The target, a DUF4468 domain-containing protein from Bacteroidota, presents a leucine on a strand, close to an arginine and beside a helix rich in polar side chains. A 69-residue minibinder is modeled against this surface.

Target sequence: MISKKLFTLSWILLCSLFAIAQMPLDPKTGKFKYQEVVHAEGSQQEMFVRAVSWVNNNYKNAAAVTSVRDPHTGVIEGNHRIQIRLLNKDSIVEVGEMVLYHFKLQFKEGRYRYTFDKFLVRKQSRFALEQWTEKDSPDYREDQAMIQEIVDQRISQLIASLKETMDPKKEKEEEEW

Starting binder: QRKYTRAELREIERRLQQKVKASGGSPEARRALQAFLALAPEANEDEDEDALVPVDREKIEELLRFLAQ

Here is the predicted structure of the unmutated complex.
């Protein structure tokens, strides 16, 4: 059995090898997509309530962010943005483009599924984020790896927050005061 | 995750910017500031300064160690 320290070191080394700012791709479409079915105890309605809390905790204007909040079907859908900020060659922080994304949460008894997808860059027009990553594309950008890292860190932060909020053990600990 | 107010995050950014300026744009200071920009999304116009923002614990602690040098 590999010790926890050796396993942790191995995972750190593996993450370093793959931490070159790569967002997961849907192998069926070639588009960036974060999707997972997560098991958690509770009814569809209990999970919906937890997910409303998650939206409120992570987005200041939850009403503007969500386009669907349907407790009957157990669906929350929304759209939001990530403001890109990059350090330029003169060591000045520049406000760059916005990356728009869609998210969807679906609930069933004992499980939920999150999806983050439809990543678009907003400049004068909107286009798919993947277009910045293809070297033969007229929209290719040399800093696309850093931009992917910015987006990936934000989506990963949102997913981690979601998993914490959807965990009923965390909810019970707060209620035991 | 660690939670910080927007005011605290702006102060960390300010300190990183000072480190970049003091070092004449050293590669290490520039990397630290760029990592912070990825870690801490910019606040919306009306966001409460006391609102808590979760950030990756290991990453923010690494940046804070850099600032303490």

All structures and effects on binding are computed estimates, untested by experiment.

Initially, the binder's second helix lays R30, L33 and Q34 against that leucine, target L87, while binder E13 and E42 form salt bridges with target R85. Each trial changes the parent sequence, the best binder so far.

## Trial 1: positions 1 and 39

Predicted affinity following Q to M at position 1 and L to I at position 39 turns out higher. The terminal glutamine only grazed the target; flexible, nonpolar methionine lies along target Q157, S161 and E164, with a backbone hydrogen bond to E164. In helix 2, I39 gains packing and a backbone hydrogen bond with target Q157. Either could help, and both are carried forward.

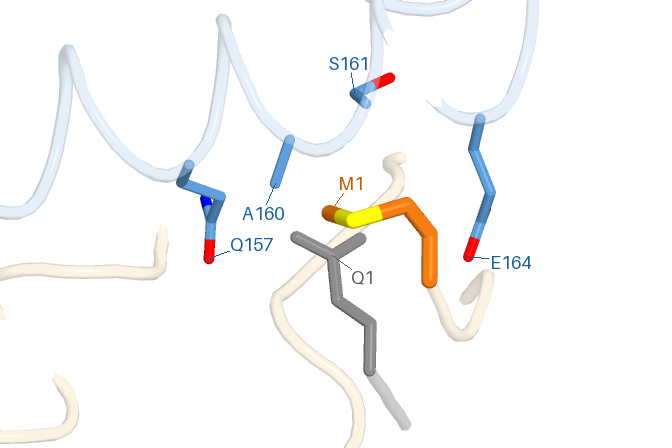
Q to M at position 1 near target Q157, S161 and E164, with the old side chain gray, the new one orange and target residues blue. Dashes in these pictures mark polar contacts in a single prediction; the text counts only contacts that most of the models share.

## Trial 2: positions 30, 42, 46 and 52

With R to K at position 30, E to Y at 42, D to E at 46 and L to M at 52, the binder's predicted hold stays about level. K30 still touches target L87 but loses arginine's hydrogen bonds to target S91 and the N88 backbone. Loop residue Y42 keeps its packing but gives up the salt bridge to target R85, and positions 46 and 52 lose contact. These polar links appear dispensable here. The parent sequence stays.

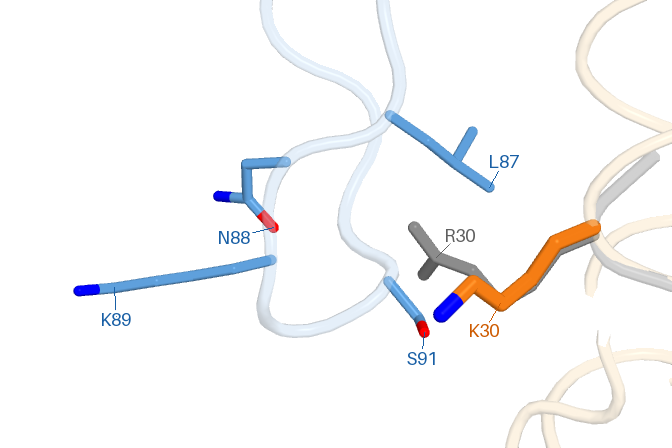
R to K at position 30 beside target L87, N88 and S91.

## Trial 3: positions 31, 34, 54 and 56

R to S at position 31, Q to S at 34, P to D at 54 and D to E at 56, versus the parent sequence: predicted weaker. Q34 hydrogen-bonded to the backbone of target R85 and L87, which serine is probably too short to reach. D54 gains a backbone bond to target Q157 as E56 loses one, and binder M1 leaves target S161 and E164. Position 31 makes no steady contact either way. The set is dropped.

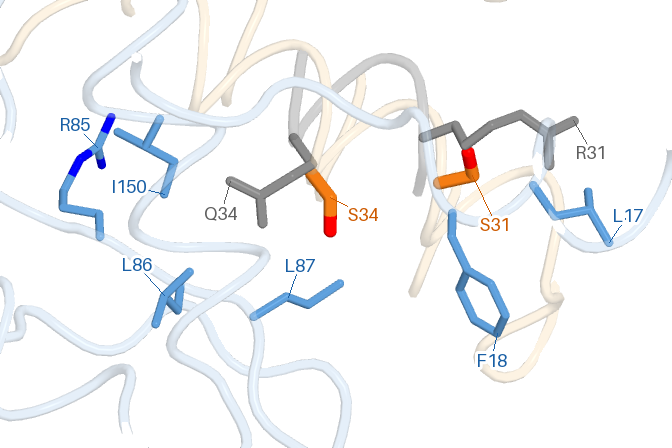
Q to S at position 34 and R to S at 31, with target R85, L86 and L87.

## Trial 4: positions 30 and 31

Modeled affinity following R to E at position 30 and R to Y at 31 comes out lower. E30 keeps the bond to target S91 but loses the N88 backbone. Y31 finds a hydrophobic patch at target W11, L14, C15 and F18, yet the binder shifts and its M1 leaves target S161 and E164. The new packing may come at the expense of the original fit, and neither change is kept.

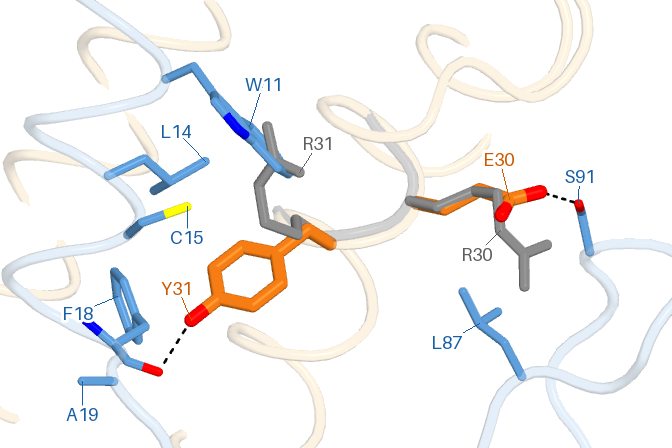
R to E at position 30 and R to Y at 31 near target W11, F18 and L87, with the old binder overlaid on the new pose.

## Trial 5: positions 30, 44, 47 and 59

Given R to L at position 30, N to Q at 44, E to Q at 47 and K to R at 59, the hold is expected to loosen sharply. L30 contacts target L87 and S91, but its side chain cannot hydrogen-bond. In the loop, Q44 loses the bond to target R81 and Q47 recedes from target K60. R59 gains a salt bridge to target E149, but the binder moves and M1 again loses target E164. No single cause stands out, and the set is discarded.

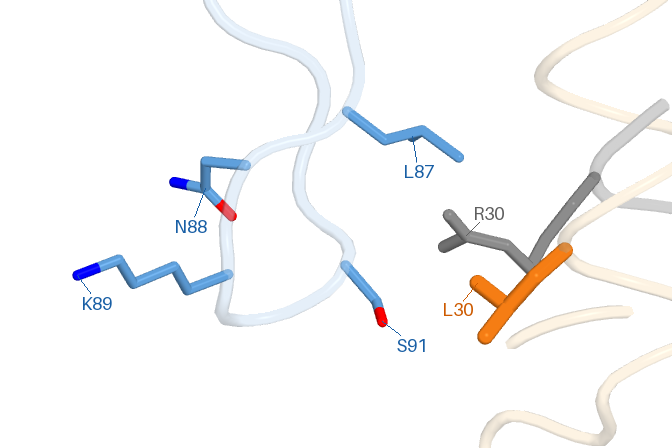
R to L at position 30 beside target L87, N88 and S91.

## Trial 6: positions 30 and 33

R to K at position 30 and L to A at 33, against the parent sequence: far weaker in the model. Both now only brush target L87, and binder M1 and E47 lose contacts too. Since K30 was tolerated in trial 2, the likelier cause is that alanine removes hydrophobic cover from L87. The parent sequence stands.

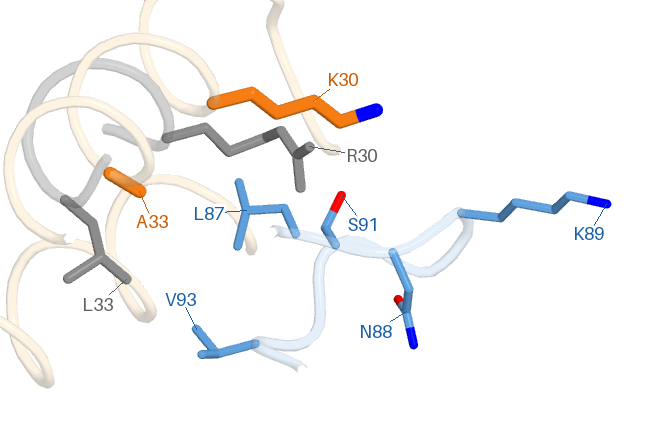
R to K at position 30 and L to A at 33, around target L87 and V93.

## Trial 7: positions 17, 31, 33 and 34

Computed affinity following Q to M at position 17, R to E at 31, L to F at 33 and Q to D at 34 is much lower. F33 touches target L87 and V93, E31 meets target F18, and M17 remains marginal. D34 loses both bonds to the target backbone, plausibly because aspartate is shorter and lacks glutamine's donor group. The binder also shifts, loosening M1, and the bulkier F33 may share the blame. Nothing is retained.

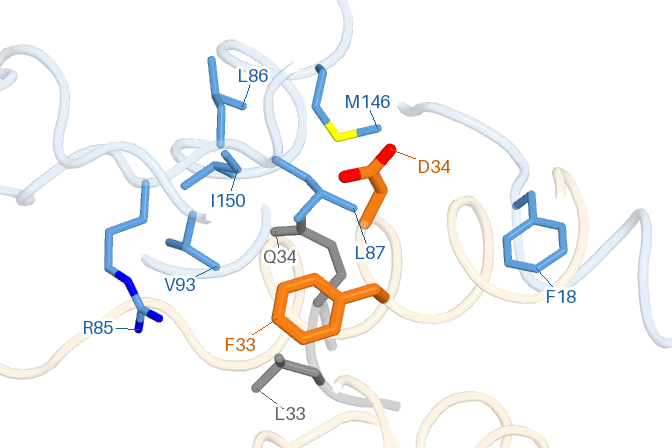
Q to D at position 34 and L to F at 33, near target R85, L87 and V93.

## Trial 8: positions 1 and 42

Provided M to V at position 1 and E to S at 42 are present, the predicted hold is about unchanged. V1 trades target Q157 and S161 for A160 but preserves the packing and backbone bond at E164, suggesting a smaller nonpolar residue suffices. S42 loses the salt bridge to target R85, again without evident cost. The parent sequence remains.

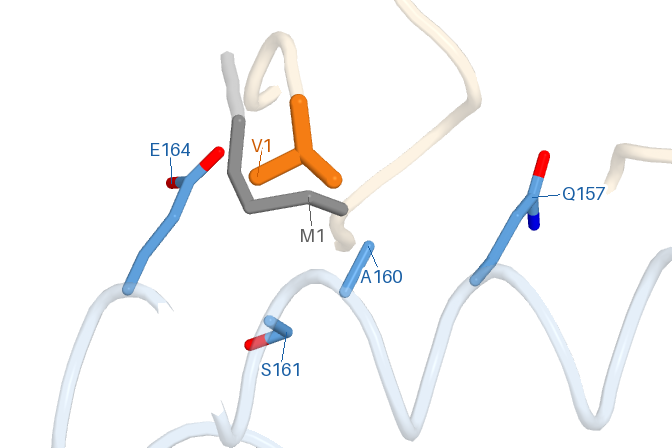
M to V at position 1 beside target A160 and E164.

## Trial 9: positions 38, 44 and 54

A to S at position 38, N to E at 44 and P to Q at 54, versus the parent sequence: predicted stronger. S38 sits against target I150 and Q153 as alanine did. E44 turns a hydrogen bond with target R81 into a salt bridge and touches target K60, a good charge match. On strand 2, Q54 exchanges packing on target N57 for a hydrogen bond to S161. The new polar contacts are plausible contributors, and all three changes are adopted.

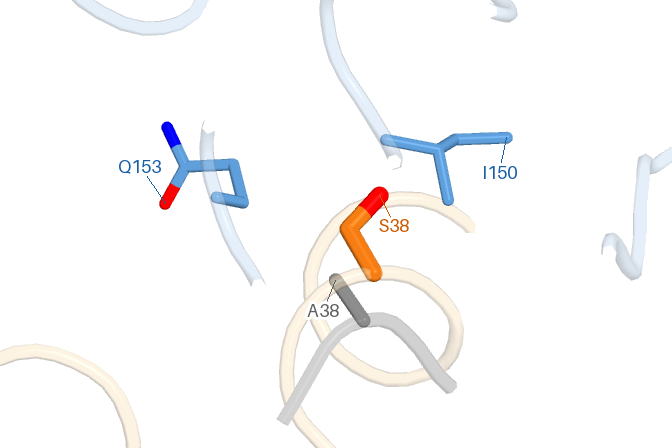
A to S at position 38 against target I150 and Q153.

## Trial 10: positions 34 and 35

Predicted affinity following Q to K at position 34 and A to V at 35 turns out lower. K34 reaches target L87 and M146 but makes neither backbone bond, so length alone seems insufficient: glutamine's amide can both donate and accept. V35 loses alanine's contact with target F18, the binder shifts, and M1 loses its packing on target E164. Both changes are dropped.

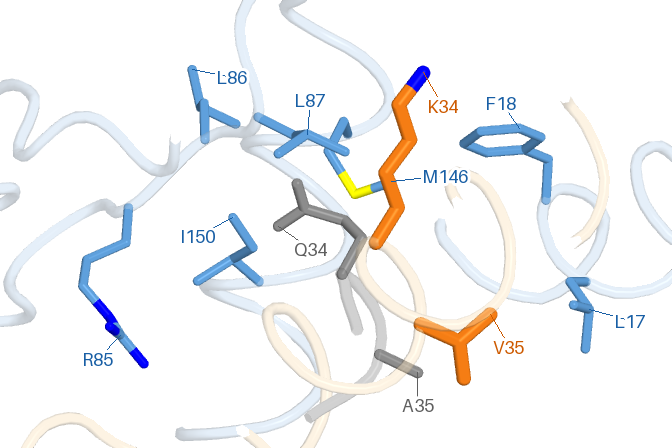
Q to K at position 34 and A to V at 35, near target F18, R85 and L87.

## Trial 11: positions 28, 35, 37 and 62

With E to T at position 28, A to D at 35, L to V at 37 and E to N at 62, the modeled hold stays much the same. V37 preserves leucine's contacts with target R85 and V93. The other changes give up target W11, F18 and L14, suggesting that patch matters little. D35 approaches like-charged target E149, perhaps offset by a new salt bridge from binder R31. The parent sequence stays.

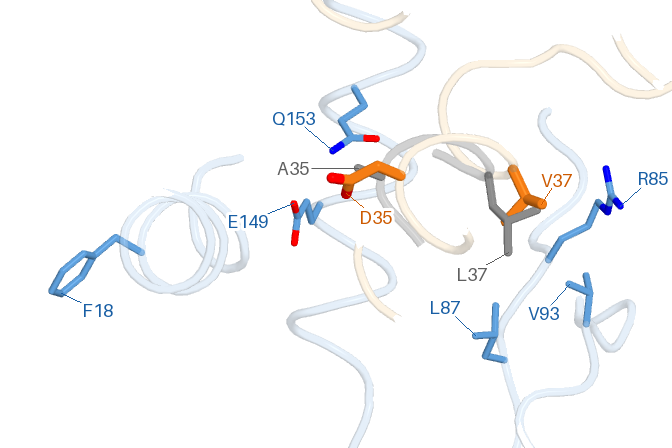
L to V at position 37 and A to D at 35, with target R85, V93 and E149.

## Trial 12: positions 44 and 66

E to D at position 44 and F to I at 66, against the parent sequence: roughly equivalent in predicted binding. D44 forms salt bridges with both target K60 and R81, so either acid seems to fit. Position 66, in helix 3, has no steady target contact before or after. Neither change is kept.

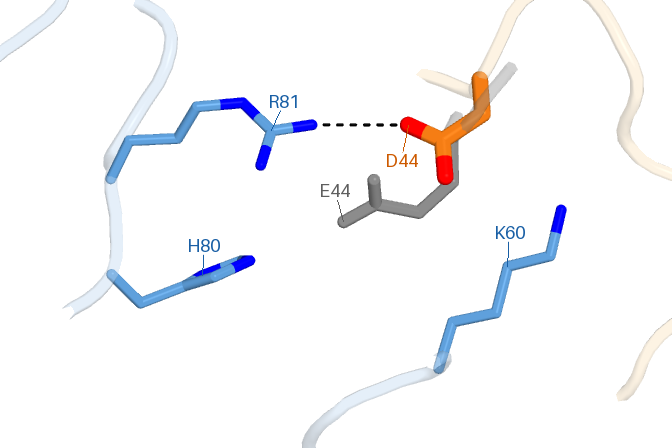
E to D at position 44 near target K60 and R81.

## Trial 13: positions 30 and 65

Computed affinity following R to S at position 30 and R to E at 65 is about unchanged. S30 retains only the bond to target S91, and position 65 stays off the interface. With serine and lysine both tolerated, the losses in trials 4 and 5 are hard to attribute simply to removing arginine. The parent sequence stands.

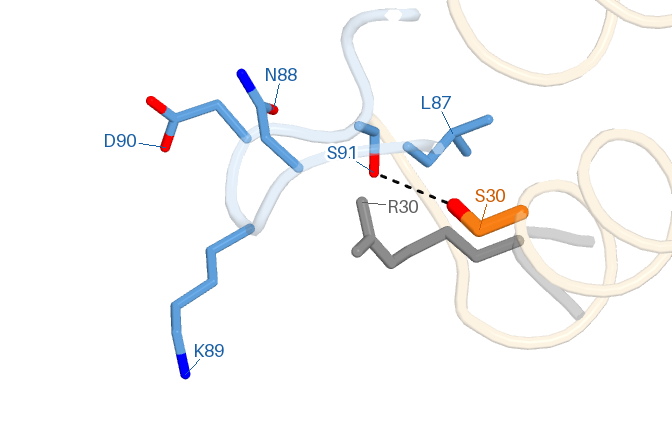
R to S at position 30 beside target L87 and S91.

## Trial 14: positions 3, 40 and 56

Given K to Q at position 3, A to V at 40 and D to S at 56, the hold is expected to stay level. Q3 loses a faint contact with target N57, while V40 gains a backbone bond to target R154. S56 keeps the backbone bond to target Q157, which evidently needs no acidic side chain. Binder Q54 loses its bond to target S161. The set is not adopted.

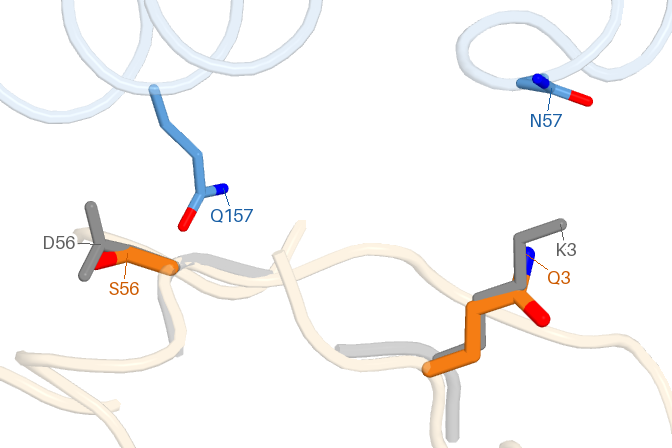
D to S at position 56 and K to Q at 3, with target N57 and Q157.

## Trial 15: positions 42, 50, 51 and 59

E to A at position 42, D to S at 50, A to S at 51 and K to R at 59, versus the parent sequence: predicted stronger. E42 had already lost its salt bridge, and alanine preserves its contact with target Q83. S50 makes no steady contact, and S51 skims target K60. R59 hydrogen-bonds to target Q153, which lysine only grazed, and binder K3 bonds to target N57. These bonds may explain the gain, although R59 also appeared in trial 5's much weaker design. All four changes are kept.

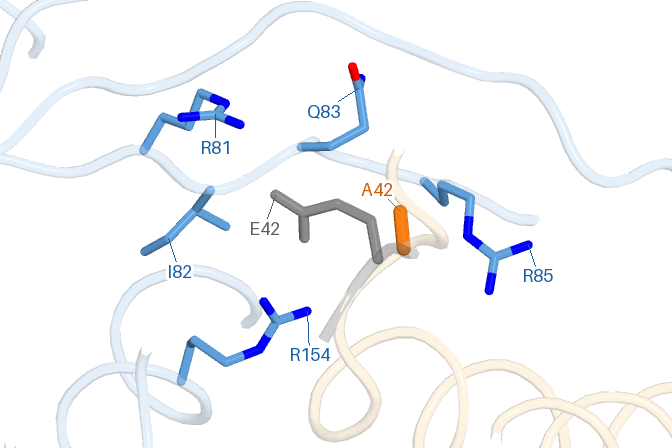
E to A at position 42 near target Q83 and R85.

## What the target wants

The best design combines trials 1, 9 and 15. It has a confidently modeled interface and is predicted to bind far better than the start.

Final binder: MRKYTRAELREIERRLQQKVKASGGSPEARRALQAFLSIAPAAEEDEDESSLVQVDRERIEELLRFLAQ

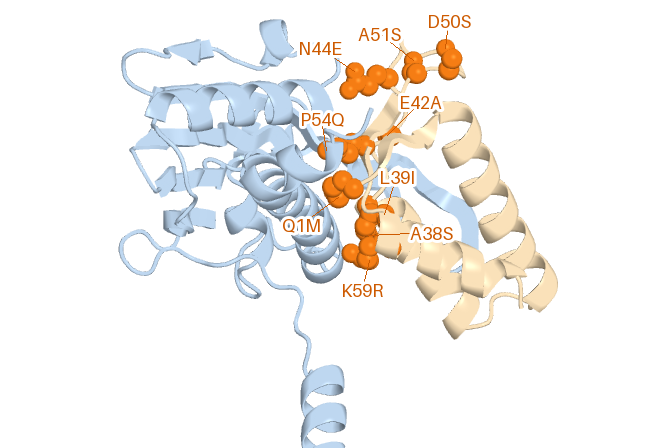
The final complex, with the target pale blue, the binder pale orange and side chains that differ from the start as orange spheres.

The predictions favor a binder whose second helix fits the target strand at R85 to L87: leucine at 33 to cover L87, glutamine at 34 to bond with the backbone, and leucine or valine at 37 against R85 and V93. Along the target helix, they favor methionine or valine at 1 against E164, a contact lost in every weaker design, and backbone bonds from 39 and 56 to Q157. An acid at 44 suits target R81 and K60, while Q54 and R59 supply hydrogen bonds. Position 42 is permissive, and 30 accepts arginine, lysine or serine.

The models argue against replacing Q34, shrinking L33 to alanine, or reaching for the patch around target F18 at the cost of the pose. Because changes came in groups, these preferences for individual positions remain inferences.